# Fitting a nanobody to an Actinomycetes macro domain

A tryptophan, carried on a loop beside a largely hydrophobic stretch of helix, is the landmark of this site on a macro domain-containing protein from Actinomycetes. The binder was a nanobody, mutated one residue at a time. All structures here were predicted, and every verdict on binding rests on a computed assessment of the interface, with nothing measured.

Target sequence: MVVIEVVRGDITEENVDAVVTAANESLLGGGGVDGAVHRAAGPRLAEAGAAIGPCLPGDAMATPAFDLDPPIRHVIHTVGPVWEGGDQGEAEVLASCYRRSVQVAEELGARSMAFPAIATGVYGYPAD

Starting nanobody: EVQLVESGGGLVQPGGSLRLSCAASGRTDDILLIGWFRQAPGQEREFVALIMLITGQTDYSDSAKGRFTISRDNAKNTVYLQMNSLKPEDTGVYFCAAITLRGPSFDYWGQGTQVTVSS

Residues are numbered sequentially along each chain, without an antibody numbering scheme. In the starting model, the nanobody's framework and CDR2 met the target's Trp83, while all three CDRs shared the helical surface from Ala91 to Arg99. Each trial was compared with the current lead, initially this starting design.

## The CDR2 loop

The first trial, Thr55Phe in the nanobody's CDR2, underperformed badly in silico. The threonine had only grazed the target's strand residue Val6, and with phenylalanine no reliable complex was predicted. The ring may have been too bulky, though there was no dependable model in which to check.

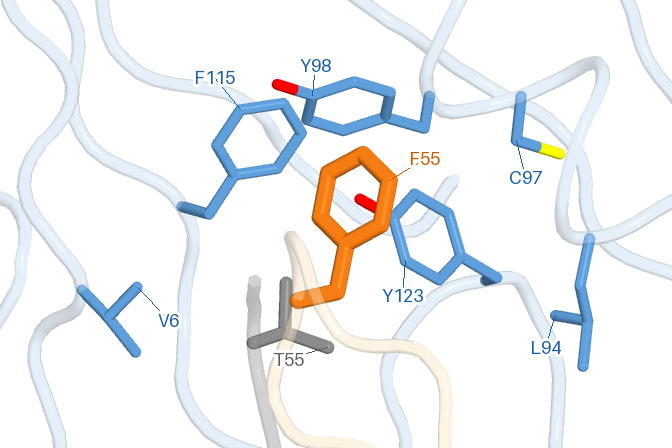
Thr55Phe overlaid on the earlier design's pose near target Val6, Tyr98 and Phe115, with the old side chain gray, the new one orange and target residues blue. Dashes in these pictures mark polar contacts in a single prediction; the text counts only contacts that most of the models share.

Gln57Ile, also in CDR2, came out far behind in the prediction. Glutamine had rested against the target's loop residue Ile118, but the variant lacked a convincing pose. Isoleucine might seem a natural partner there, yet it gives up both reach and a hydrogen-bonding amide.

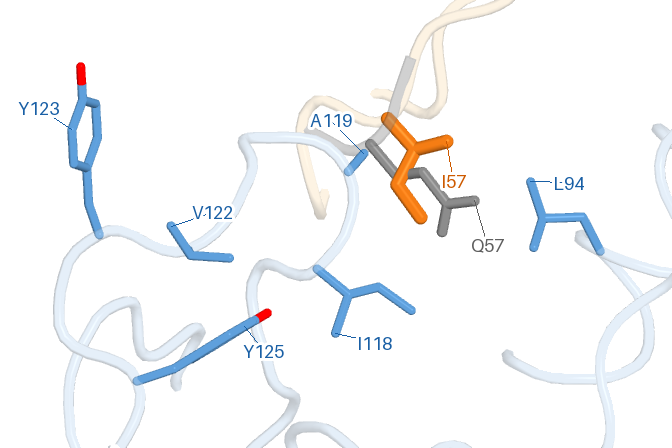
Gln57Ile beside target Ile118, Ala119 and Tyr125.

With Thr55Ile, the nanobody again underperformed by a wide margin in silico. Replacing threonine's hydroxyl with an ethyl group kept the branched shape, but the light touch on target Val6 gave way to an uncertain placement of the whole binder.

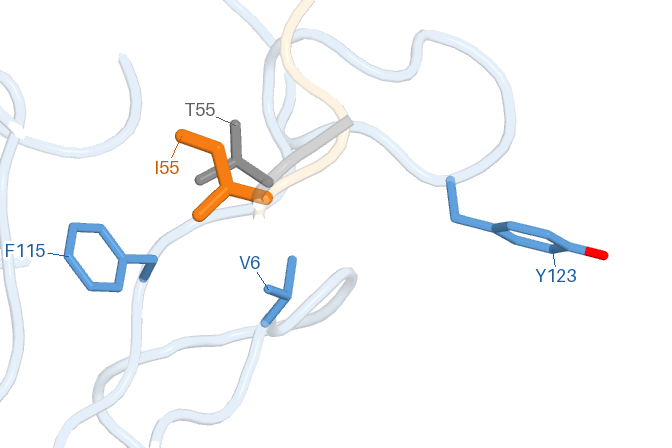
Thr55Ile near target Val6, Phe115 and Tyr123.

Gly56Ala came out about level in the prediction. Neither residue at this CDR2 position made steady contact with the target, so the added methyl apparently had little to gain or disturb. The glycine was kept.

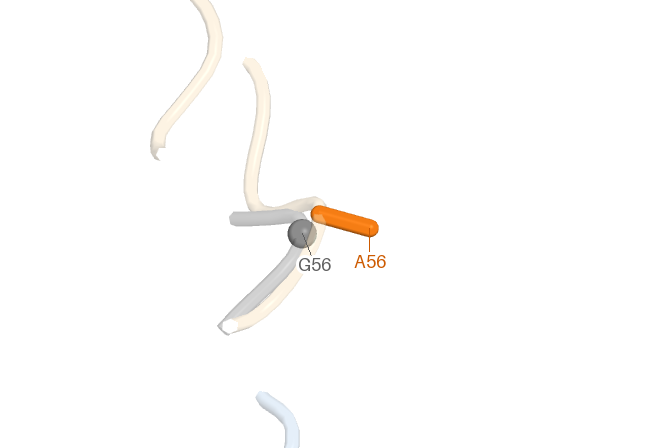
Gly56Ala, with no target residue close enough to be drawn.

## The helical surface and its edge

In CDR1, Leu33Phe fell far behind the current lead in the prediction. Leucine had packed against the target's Ala91, whereas phenylalanine yielded no trustworthy pose. A small alanine lets a partner approach a helix closely, perhaps too closely to leave room for a rigid ring.

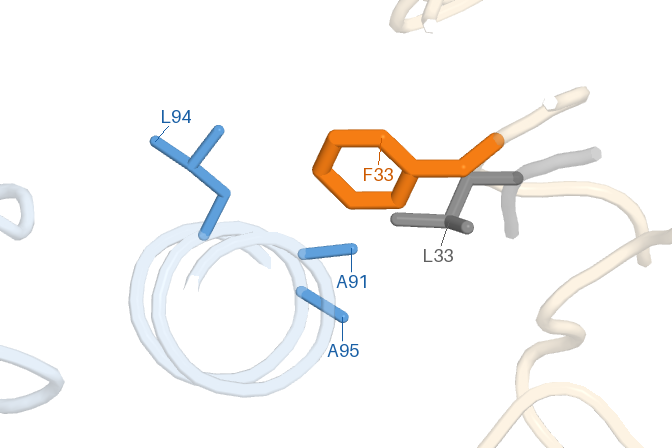
Leu33Phe facing target Ala91, Leu94 and Ala95.

The CDR3 mutation Phe106Ile underperformed heavily in silico. The phenylalanine had covered target Ala91 and Glu92, and without it the complex could not be modelled with confidence. Isoleucine is also hydrophobic, so the ring's breadth or reach may have been what mattered.

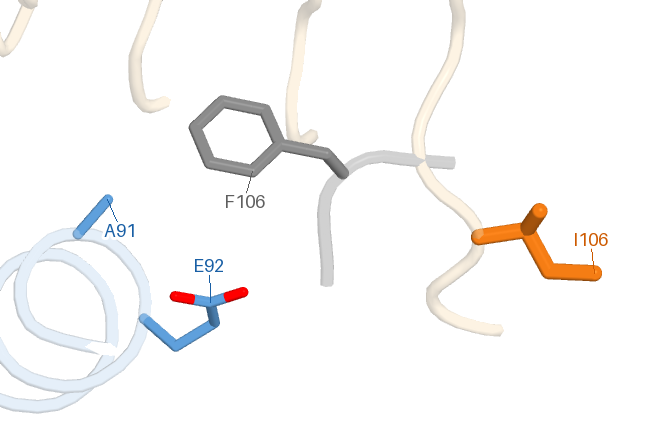
Phe106Ile overlaid on the earlier design's pose at target Ala91 and Glu92.

Back in CDR2, Thr55Ser came out well behind in the prediction, another large loss. Serine kept the hydroxyl of the threonine that had brushed target Val6, yet gave no reliable pose. Bulk alone therefore could not explain this position, since a smaller residue had now fared as poorly as larger ones.

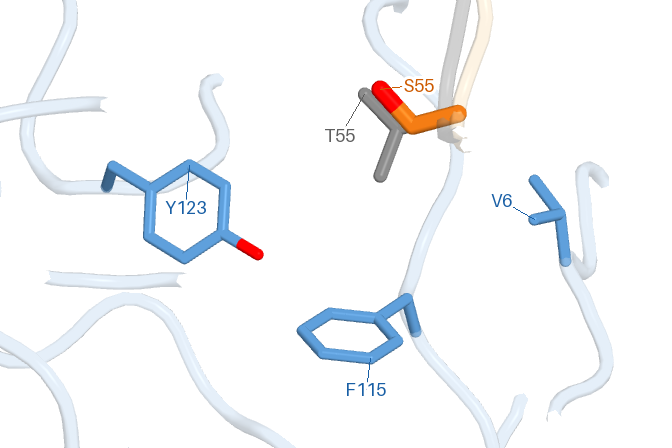
Thr55Ser overlaid on the earlier design's pose near target Val6, Phe115 and Tyr123.

Leu32Glu, in CDR1, underperformed severely in silico. Leucine had lain against the target's Tyr98 and Arg99, and glutamate left the binding mode unresolved. A salt bridge to the arginine looks plausible on paper, but a tyrosine ring and the hydrocarbon stem of an arginine can favor a nonpolar neighbor.

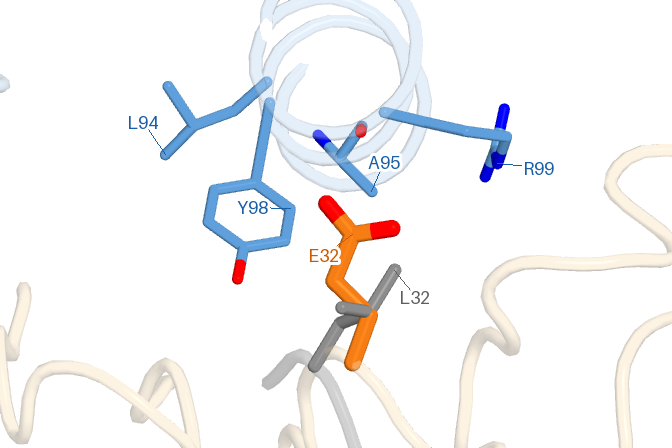
Leu32Glu beside target Ala95, Tyr98 and Arg99.

The next trial, Leu32Phe, also finished far behind in the prediction. Phenylalanine packed against the same target Tyr98 and Arg99 as leucine had, so the contacts did not explain the loss.

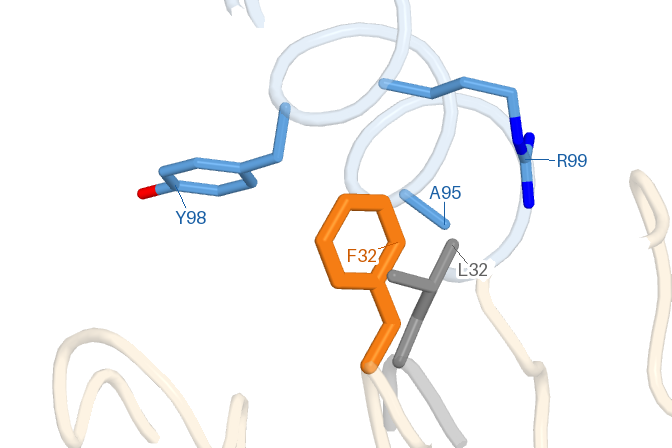
Leu32Phe against target Ala95, Tyr98 and Arg99.

## Around the target's Trp83

Asp59Phe, in CDR2, outperformed the starting design in silico. Aspartate had packed against the target's Trp83, and phenylalanine kept that contact while reaching Leu94 as well. An aromatic ring probably suited this hydrophobic spot better than a carboxylate, which is costly to shield from water. Elsewhere, the nanobody's Met52 lost contact with target Tyr98, and its Phe106 with Glu92. The variant became the current lead, and Phe59 was carried forward.

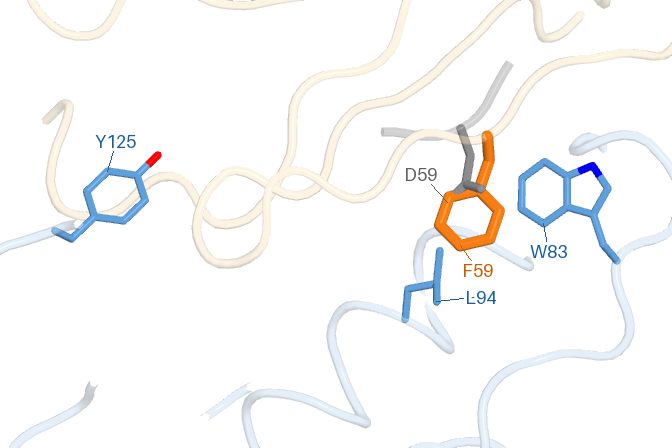
Asp59Phe among target Trp83, Leu94 and Tyr125.

Against this new lead, Leu50Thr came out far behind in the prediction. The CDR2 leucine had bridged target Trp83, Ala91 and Leu94, but the shorter, more polar threonine reached only Trp83. New contacts from the nanobody's Leu33 to target Ala95, and from Met52 to Tyr98, apparently could not make up for the lost bridge.

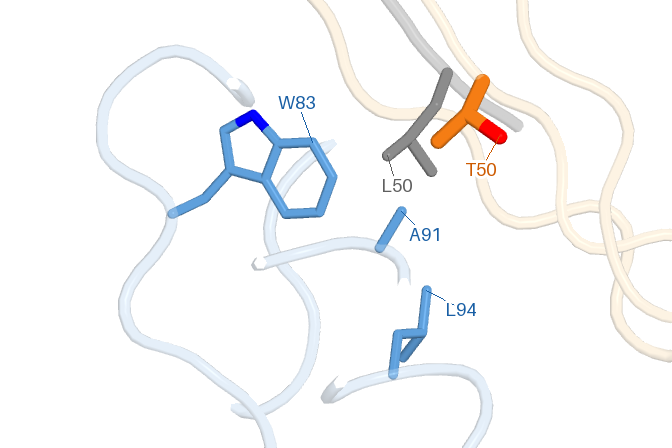
Leu50Thr with target Trp83, Ala91 and Leu94.

## From the strand across to the helix

Thr55Met underperformed the current lead in silico. In that lead, the nanobody's Thr55 packed against the target's strand residue Phe115 and shared a backbone hydrogen bond with Ile118. Methionine kept both and added Pro116, while framework Phe47 picked up target Gly85. The extra contacts left the decline unexplained, a reminder that touching more residues need not improve a fit.

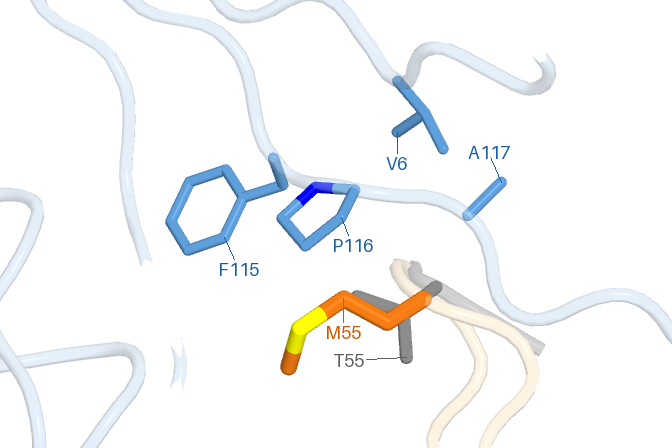
Thr55Met near target Val6, Phe115 and Pro116.

Tried again with Phe59 in place, Leu32Phe came out behind in the prediction, though by less than before. Both side chains touched target Ala95, Tyr98 and Arg99. The preference for leucine may have been a matter of shape, which the contacts did not reveal.

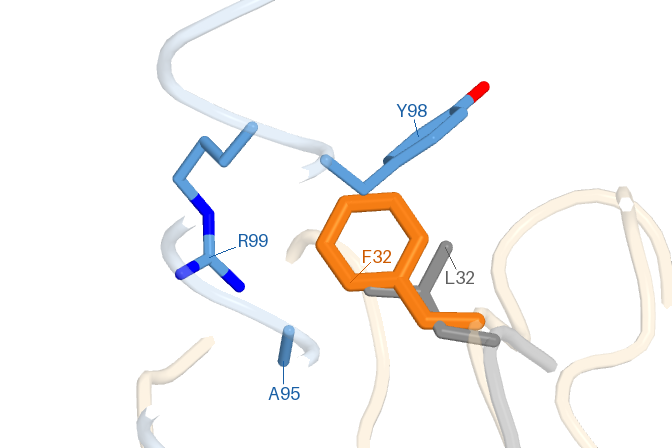
Leu32Phe alongside target Ala95, Tyr98 and Arg99.

Gly103Pro in CDR3 underperformed sharply in silico. The glycine backbone had formed a hydrogen bond with target Arg99, whereas proline made no steady contact. Proline lacks a backbone NH and restricts loop geometry, and either could have broken that bond. The nanobody's Leu32, Leu50 and Ile54 also lost their respective contacts with target Arg99, Leu94 and Tyr98, although Met52 and Thr55 gained contacts with Tyr98.

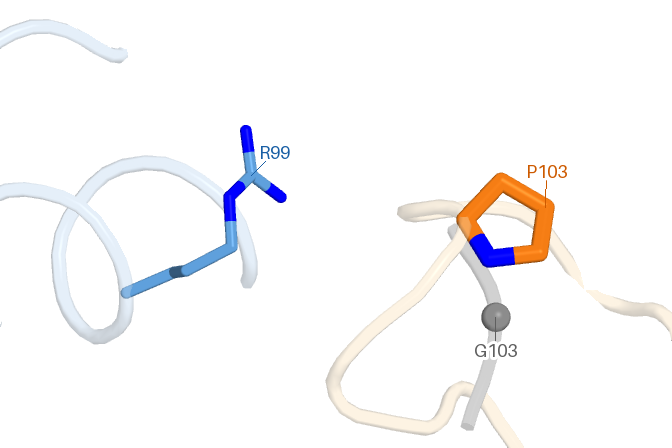
Gly103Pro next to target Arg99.

The prediction put Met52Tyr, in CDR2, far behind the current lead. Tyrosine retained methionine's packing on target Leu94 and added a hydrogen bond to its backbone, and the nanobody's Phe47 gained Gly85. However, Leu50 lost target Leu94 and Leu32 lost Arg99, suggesting that the ring was accommodated at its neighbors' expense.

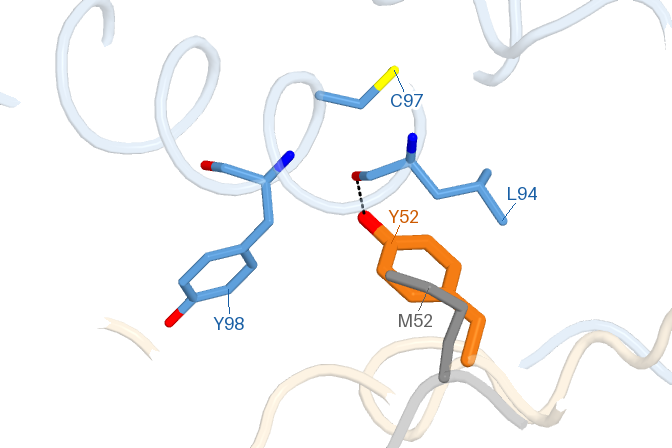
Met52Tyr beside target Leu94, Cys97 and Tyr98.

Thr55Leu came out ahead in the prediction. Leucine gave up the backbone hydrogen bond with target Ile118 but packed against both Phe115 and Tyr98, linking strand and helix. The nanobody's Leu33 also gained target Ala95, Phe59 gained Ala119, and Gln57 formed a hydrogen bond to the backbone of Pro116.

Leucine's particular shape seems a likelier cause than hydrophobicity alone, since methionine had not helped on the same background. Phenylalanine, isoleucine and serine had been tried only before Asp59Phe, so they were less directly comparable. Leu55 joined Phe59 in the current lead.

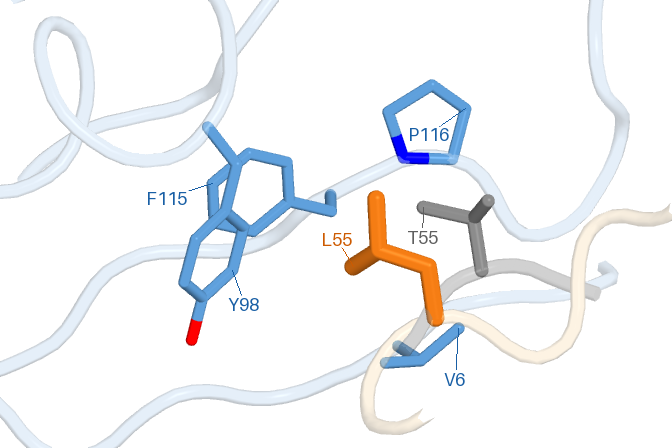
Thr55Leu among target Val6, Tyr98, Phe115 and Pro116.

On this background, Leu32Glu once more underperformed greatly in silico. The CDR1 leucine now touched only target Tyr98, yet replacing it with a charge again left no credible pose.

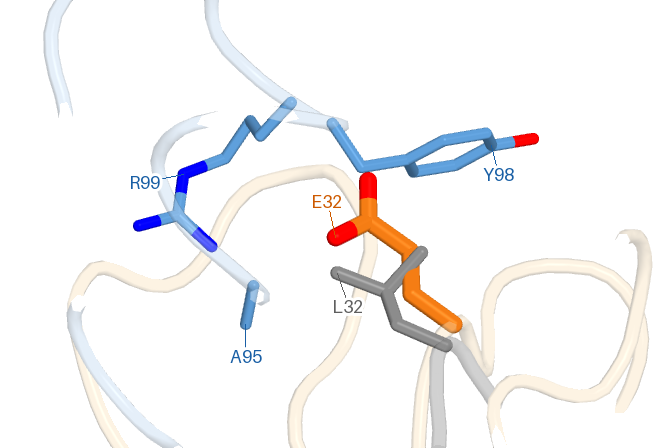
Leu32Glu near target Ala95, Tyr98 and Arg99.

## The assembled interface

The best design overall was Thr55Leu/Asp59Phe, which far outperformed the starting nanobody in silico and had a confidently predicted interface.

Final nanobody: EVQLVESGGGLVQPGGSLRLSCAASGRTDDILLIGWFRQAPGQEREFVALIMLILGQTFYSDSAKGRFTISRDNAKNTVYLQMNSLKPEDTGVYFCAAITLRGPSFDYWGQGTQVTVSS

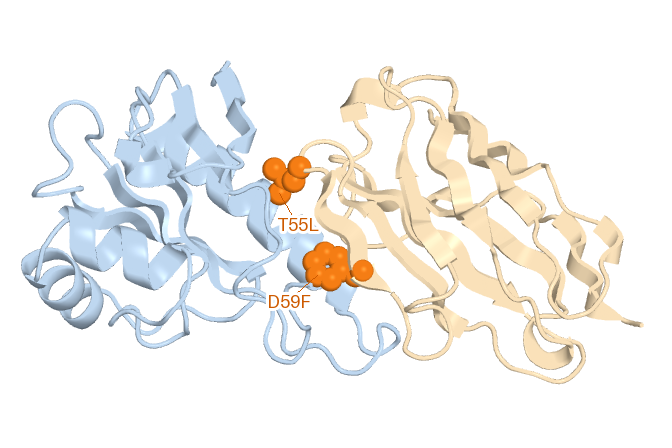
The whole final complex, with the target pale blue, the nanobody pale orange and the side chains of Thr55Leu/Asp59Phe as orange spheres.

## What this target wants from a binder

The predictions favored closely fitted hydrophobic side chains in CDR2. Position 59 preferred an aromatic ring to aspartate, and in the final model Phe59 met target Trp83, Leu94, Ala119, Val122 and Tyr125. Leucine at 55 spanned target Tyr98 and Phe115, while leucine at 50 and flexible methionine at 52 covered Leu94.

Along the helix, the models favored the nanobody's leucines at 32 and 33, against target Tyr98 and Ala91 respectively, and its Phe106 over Ala91. Polar anchors came from the backbones of its Thr100 and Gly103 to target Arg99, and from Gln57 to the Pro116 backbone. Ile54, Ile99 and framework Phe47 and Tyr60 also made contacts but were never varied.

The predictions argued against aromatic rings at nanobody positions 32, 33 and 52, a negative charge at 32, a short polar residue at 50, isoleucine at 57 or 106, and proline at 103. At 55, only leucine improved on threonine. Added bulk or hydrophobicity was no general remedy: the favored mutations each joined neighboring parts of the target's surface with a single nonpolar side chain.